# Fitting a helical minibinder to ribosomal protein uL18

This site asks a binder to cover aromatic and aliphatic side chains on a sheet and its loops while accommodating the polar groups and arginines around them. The target is large ribosomal subunit protein uL18 from Ehrlichia chaffeensis, and the binder has 70 residues. All structures and outcomes here are a model's predictions, plausible but untested by experiment.

Target sequence: MVYNCGTRLERRKKRVRLKLKRNSSLLRLSIFKSNRHFYVQLIDDKCGRTFASASTLEREVVALTNRRVNSDSVKIVAKLMSDRLNKLDNCKKFIFDRGLYKYTGIVSEFANELRSYGFEF

Starting binder: SIEELGRIYKREILEEQALYENKMDLDLLNQQIGMLEILVENADSEEEFERLYQEVKEDFSDFIEEKLSQ

Modelled complex:
């Protein structure tokens, strides 16, 4: 019960410290998948601001993909995101936050496509 | 309106952020706020907005629970 709280608290503190270290100098490129949509955001966790985003939900993407999330959809999102990232000054390197998703399938295809546009993460 | 729903849900997220201010979940809350903003700009109706937001919220809750269990 409470007897092991110190061990659990120490693991939590370590995780928080590692995240702060990870976010200290680079913006976070974060992905999220829902049942029907794929989202990507560039987030500055220090101020809580999203500097750029792209999603299969957006009207111009829906028109090209008919709301399907597949290899073609995420490549379109990657191109759209690259265009938006290029409008930001000196924004070529990021921390990749794939969350709990494995680096396979559409996640890896998105990442490889975005990297092909010259971004490092 | 969709914009009013967006403002209400953003307030809820920020109030929950106050509960998490000493925890590692800040990056997840910032992500959730950004996704809410995407939904506000792109949903075609209040019904679609509510459905999409609940879908994202449910998936995000599962994600948070799994992350905290590590």
């Amino acid at each position: 019960m409470v007897y092991n709280c110190g061990t659990r608290l120490e693991r939590r503190k370590k995780r928080v410290r590692l995240k702060l270290k990870r976010n200290s100098s680079l913006l976070r490129l974060s992905i999220f998948k829902s049942n029907r949509h794929f989202y990507v955001q560039l987030i500055d966790d220090k101020c809580g601001r999203t500097f750029a985003s792209a999603s299969t939900l957006e009207r111009e993407v829906v028109a090209l993909t008919n709301r399907r999330v597949n290899s073609d959809s995420v490549k379109i999102v990657a191109k759209l995101m690259s265009d938006r990232l290029n409008k930001l000054d000196n924004c070529k390197k990021f921390i990749f936050d794939r969350g709990l998703y494995k680096y396979t399938g559409i996640v890896s295809e998105f990442a490889n496509e975005l990297r092909s546009y010259g971004f490092e993460f | 309106s969709i914009e009013e729903l967006g403002r209400i849900y953003k307030r809820e997220i920020l109030e929950e952020q106050a509960l998490y201010e000493n925890k590692m979940d800040l990056d997840l809350l910032n992500q959730q706020i950004g996704m809410l903003e995407i939904l506000v700009e792109n949903a075609d109706s209040e019904e679609e907005f509510e459905r999409l937001y609940q879908e994202v919220k449910e998936d995000f809750s599962d994600f948070i629970e799994e992350k905290l269990s590590q």

Each candidate makes swaps in the parent sequence, meaning the best binder so far.

## M24Q+G34S+E48Y

In binder helix 2, M24 has no lasting partner and G34 grazes target Q41 and T50. E48, in helix 3, forms a salt bridge with target R67. Computed binding goes down sharply, and the binder cannot be placed reliably. The lost charge pair or crowding at position 34 could contribute.

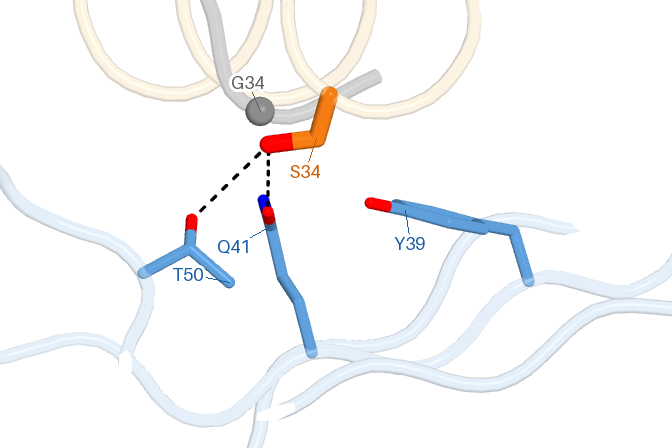
G34S near target Y39, Q41 and T50, with the old side chain gray, the new one orange and target residues blue. Dashes in these pictures mark polar contacts in a single prediction; the discussion ignores those that don't recur across predictions.

## N30Q+M35E+D59E

On helix 2, N30 hydrogen-bonds to target D45, and M35 lies against target F32 and Y39. D59, on helix 3, also touches target F32. This candidate is expected to be a much weaker binder, with no dependable pose. Burying a charge at position 35 is one plausible cause among the three swaps.

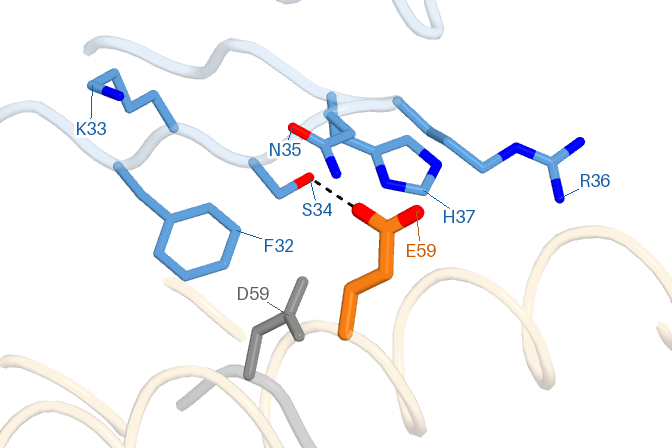
D59E beside the target stretch from F32 to H37.

## F60V

Binder F60, in helix 3, rests on target F32. Valine is predicted to be advantageous and enters the parent sequence. It keeps that contact while the binder shifts: L28 reaches target F32, Q31 meets target Y39, and D27 forms a salt bridge with target R28, though N30 loses its bond to target D45. The smaller side chain may let the helices settle better.

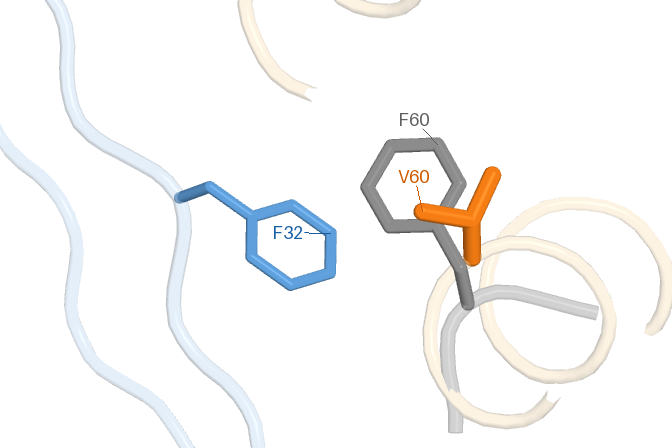
F60V at target F32, with the old binder overlaid on the new pose.

## D27W

D27, in helix 2, pairs with target R28 but sits near the like charge of target D97. Tryptophan is far inferior by the score. It hydrogen-bonds to target S30 and touches target G99, but the salt bridge disappears and the binder moves, perhaps to accommodate the ring.

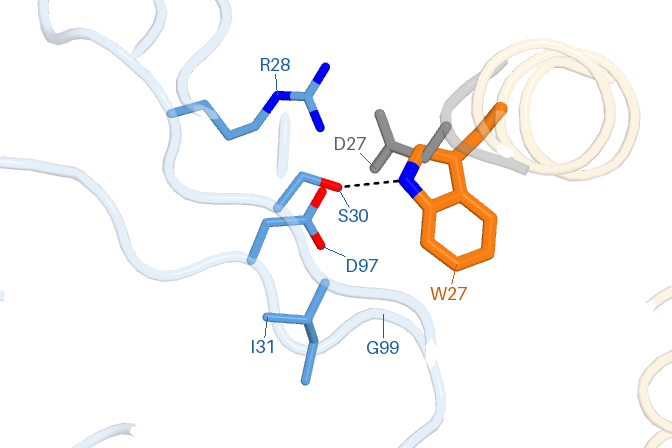
D27W among target R28, S30, I31, D97 and G99.

## D27R

The same aspartate, partner of target R28, now takes the opposite charge. Computed binding goes down. Arginine still touches target R28, but probably trades attraction for repulsion.

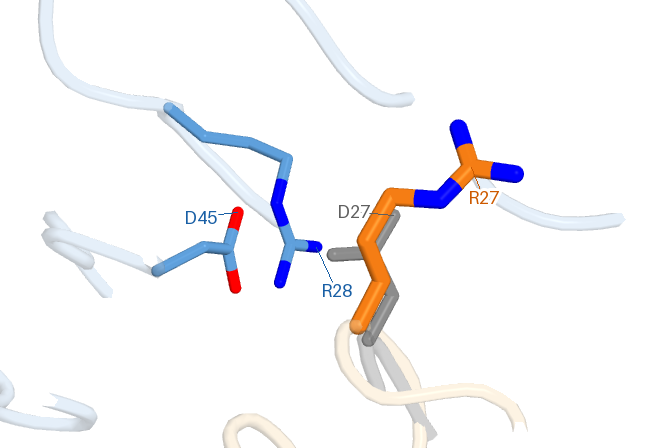
D27R with target R28 and D45.

## E41Y

E41, late in helix 2, only brushes target R59. The swap is predicted to be damaging. Tyrosine finds no consistent partner, and the contacts do not explain the decline.

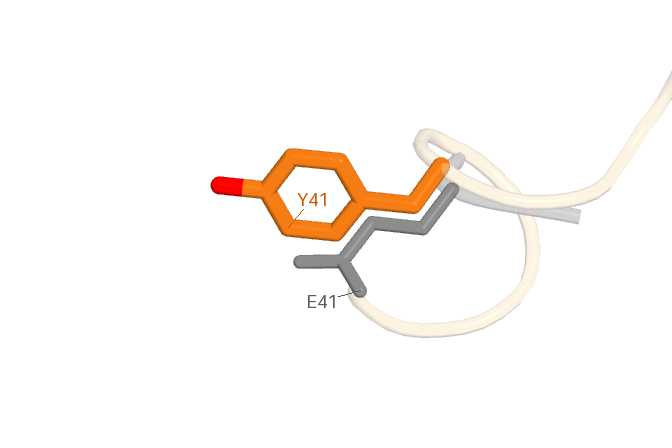
E41Y, with no target residue close enough to draw.

## L28Q+L52Y+D59E

L28, in helix 2, touches target F32. In helix 3, L52 skims target H37 and R67, while D59 contacts target F32, hydrogen-bonds to target S34 and pairs with target R36. Computed binding falls steeply, and no reliable pose emerges. Both candidates containing D59E fare badly, but it is never tested alone.

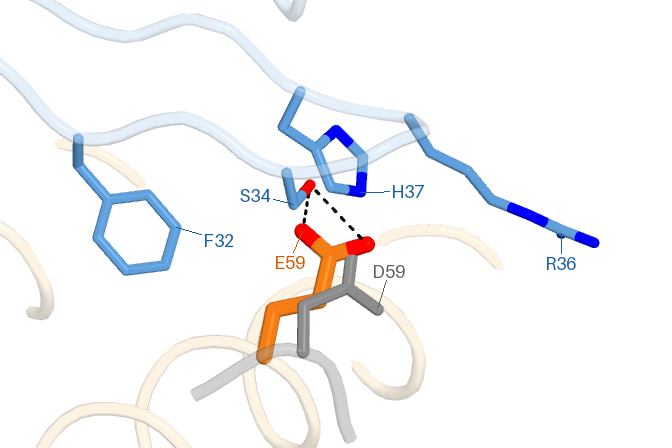
D59E near target F32, S34, R36 and H37.

## N42S

N42, at the end of helix 2, touches target E58 and hydrogen-bonds with target R59. Serine is predicted to be tolerated, leaving the parent sequence unchanged. The bond from the binder's backbone to target R59 survives, which may make the side chain dispensable.

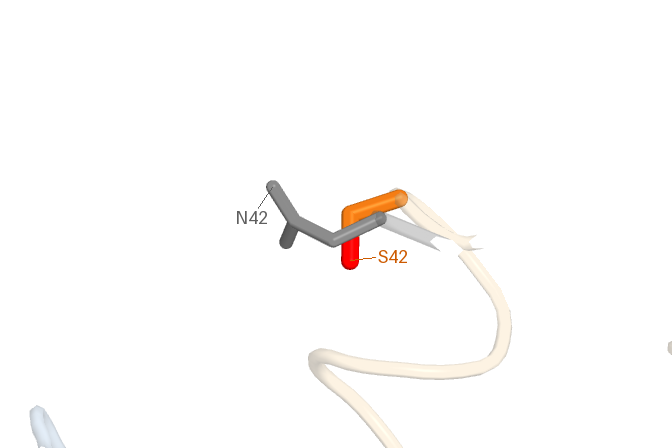
N42S, with no target residue within drawing range.

## M35W

M35, midway along helix 2, nestles among target F32, Y39 and L57. This candidate is expected to be a weaker binder. Tryptophan retains the aromatic partners but exchanges target L57 for Q41, and binder Q31 leaves target Y39. The ring may be too bulky here.

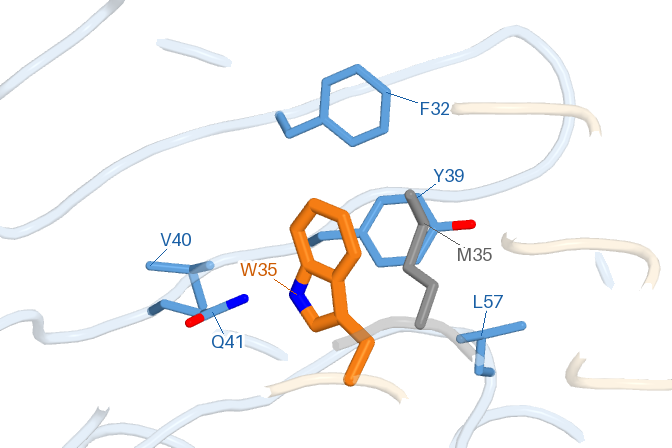
M35W among target F32, Y39, Q41 and L57.

## N42S+L52F+V60L

Binder N42 engages target E58 and R59. On helix 3, L52 lightly meets target H37 and R67, and V60 touches target F32. The combination is predicted to be very damaging. In a shifted pose, binder S42 and F52 meet target L57, and L60 stays on target F32, but the contacts that D27, L28 and Q31 gained with F60V vanish. Since N42S alone is tolerated, the enlarged helix 3 residues are the likelier cause.

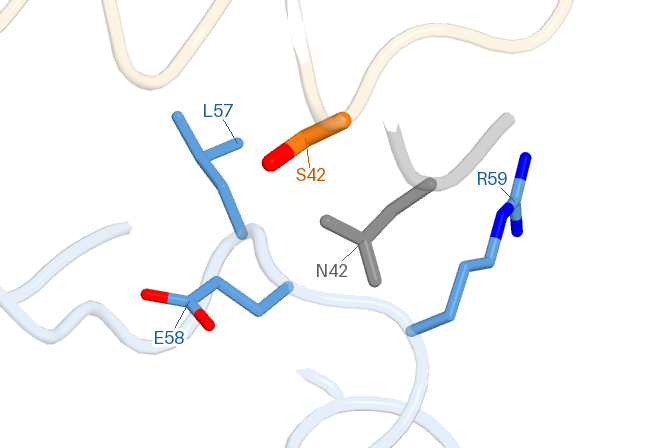
N42S beside target L57, E58 and R59.

## D44P

D44, in the loop between helices 2 and 3, forms a salt bridge with target R59. Computed binding hardly changes, and the parent sequence stays. Proline has no lasting target contact, suggesting that this charge pair contributes little.

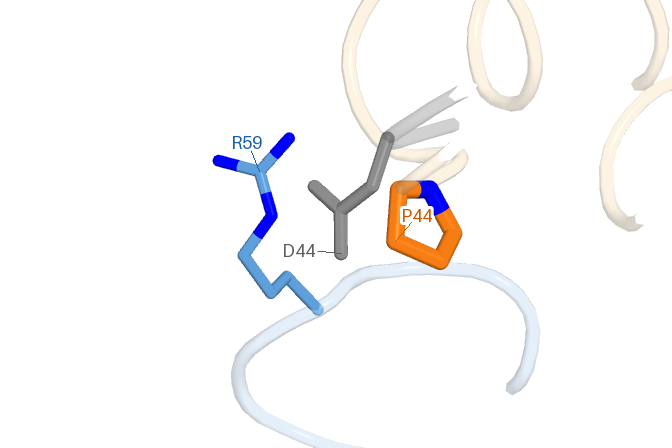
D44P near target R59.

## F63Q

F63, in helix 3, lies against target F32, L100 and Y101. Computed binding goes up, and the swap is carried forward. Glutamine still touches target F32 and Y101, and hydrogen-bonds to that tyrosine and the backbone of target K33. It probably satisfies polar groups that a phenyl ring cannot.

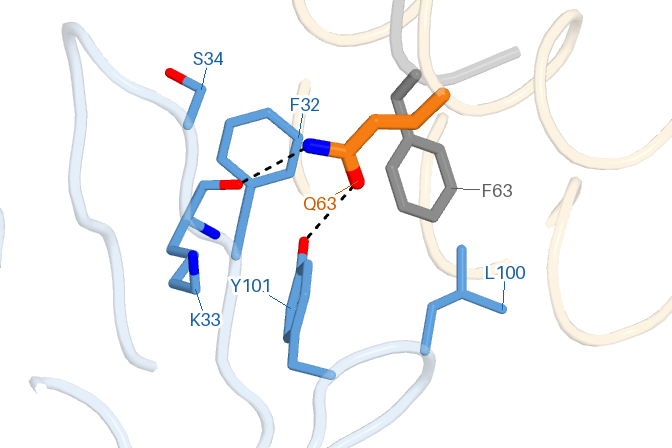
F63Q with target F32, K33, S34, L100 and Y101.

## M35W on the F63Q background

Binder M35 still contacts target F32, Y39 and L57. Here tryptophan is far inferior by the score. It touches only target Y39 and Q41, and the displaced binder loses the bond from Q31 to the backbone of target I31. Excess bulk again seems likely.

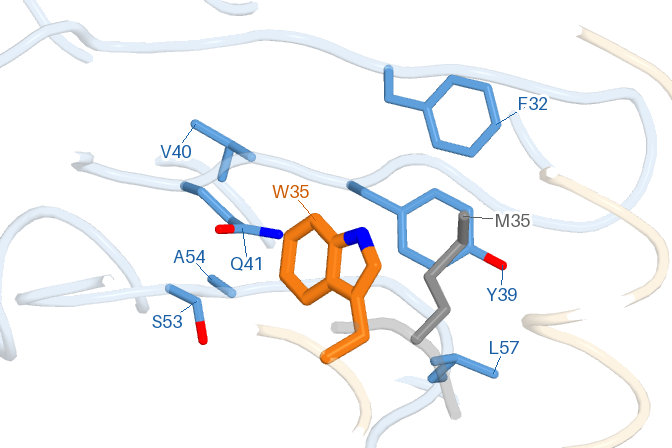
M35W near target F32, Y39, Q41, S53 and L57.

## D25V+D27N+K67V

D25 in helix 2 and K67 in helix 3 lack regular partners, while D27 pairs with target R28 near target D97. This candidate is expected to be a stronger binder and becomes the parent sequence. Binder N27 hydrogen-bonds to target R28 and S30, V67 and Q63 reach target L100, and V25 remains unengaged. Reduced repulsion and added packing may both help, but their shares cannot be separated.

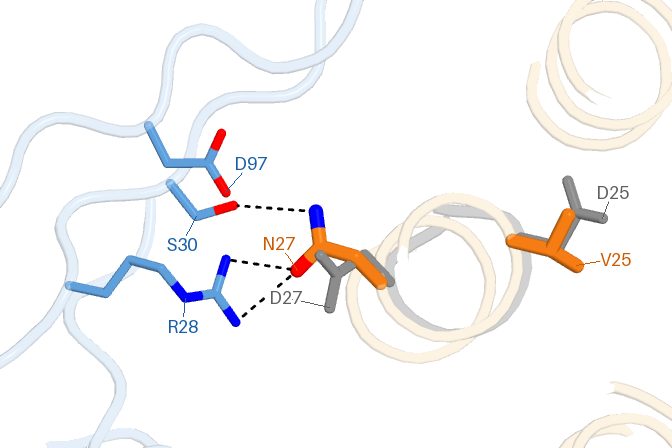
D27N and D25V, with target R28, S30 and D97.

## L19M+K23E+Q31S

L19 in helix 1 and K23 in helix 2 make no sustained contact. Binder Q31 hydrogen-bonds to target S30 and I31 and touches target F32 and Y39. The candidate is about level by the score and is not kept. Serine retains the packing without those bonds, while E23 pairs with target R22, so a loss and a gain may cancel.

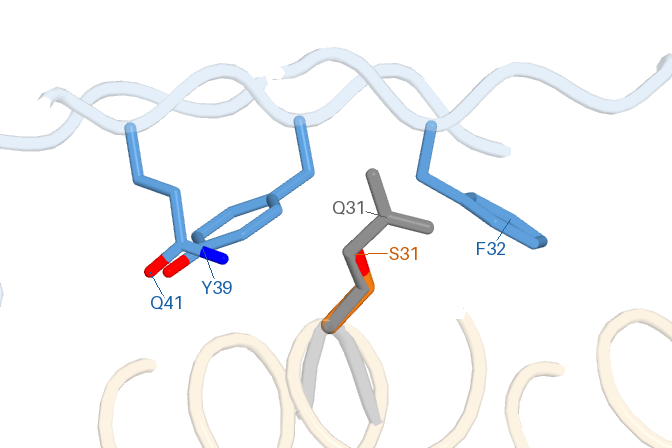
Q31S near target F32, Y39 and Q41.

## E41L

E41, on helix 2, again has only glancing contact with target R59. Leucine is predicted to be tolerated, without displacing the parent sequence. Its contact is equally marginal, which may be why little changes.

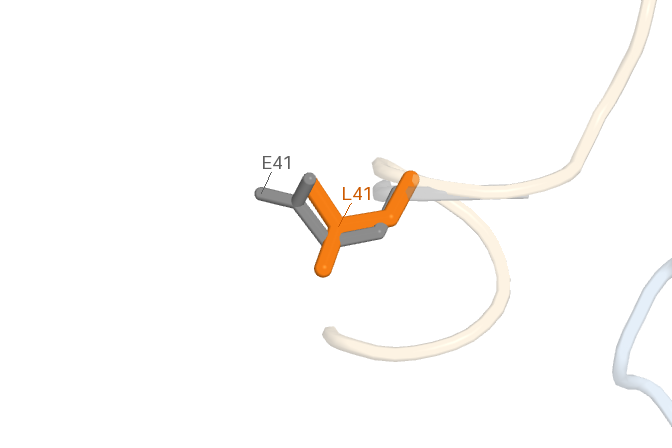
E41L, with no target residue near enough to show.

## The final design and what the target favors

The best design carries D25V+D27N+F60V+F63Q+K67V and is expected to be a much stronger binder than the start, with a confidently modelled interface.

Final binder: SIEELGRIYKREILEEQALYENKMVLNLLNQQIGMLEILVENADSEEEFERLYQEVKEDVSDQIEEVLSQ

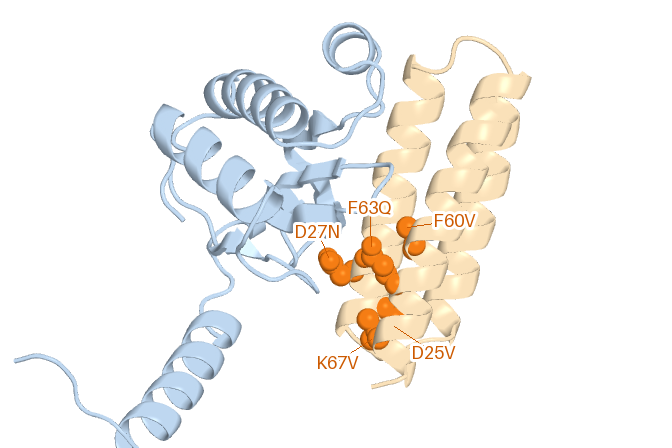
The final complex, with the target pale blue, the binder pale orange and side chains that differ from the start as orange spheres.

The predictions favor moderately sized hydrophobic side chains over target F32, Y39 and L57, supplied by binder L28, M35, I38, L39 and V60. Around them, they favor glutamine at binder position 63, bonding to target K33 and Y101. Binder N27 beside target R28 and S30, and V67 on target L100, are favored as part of a joint swap. Binder D59 and E48 pair with target R36 and R67 and seem worth keeping, although neither is tested alone. Binder positions 42 and 44 appear more forgiving.

The predictions disfavor tryptophan at binder positions 27 and 35, arginine at 27 and tyrosine at 41. Less directly, they argue against a charge at 35 and against enlarging 52 and 60 together.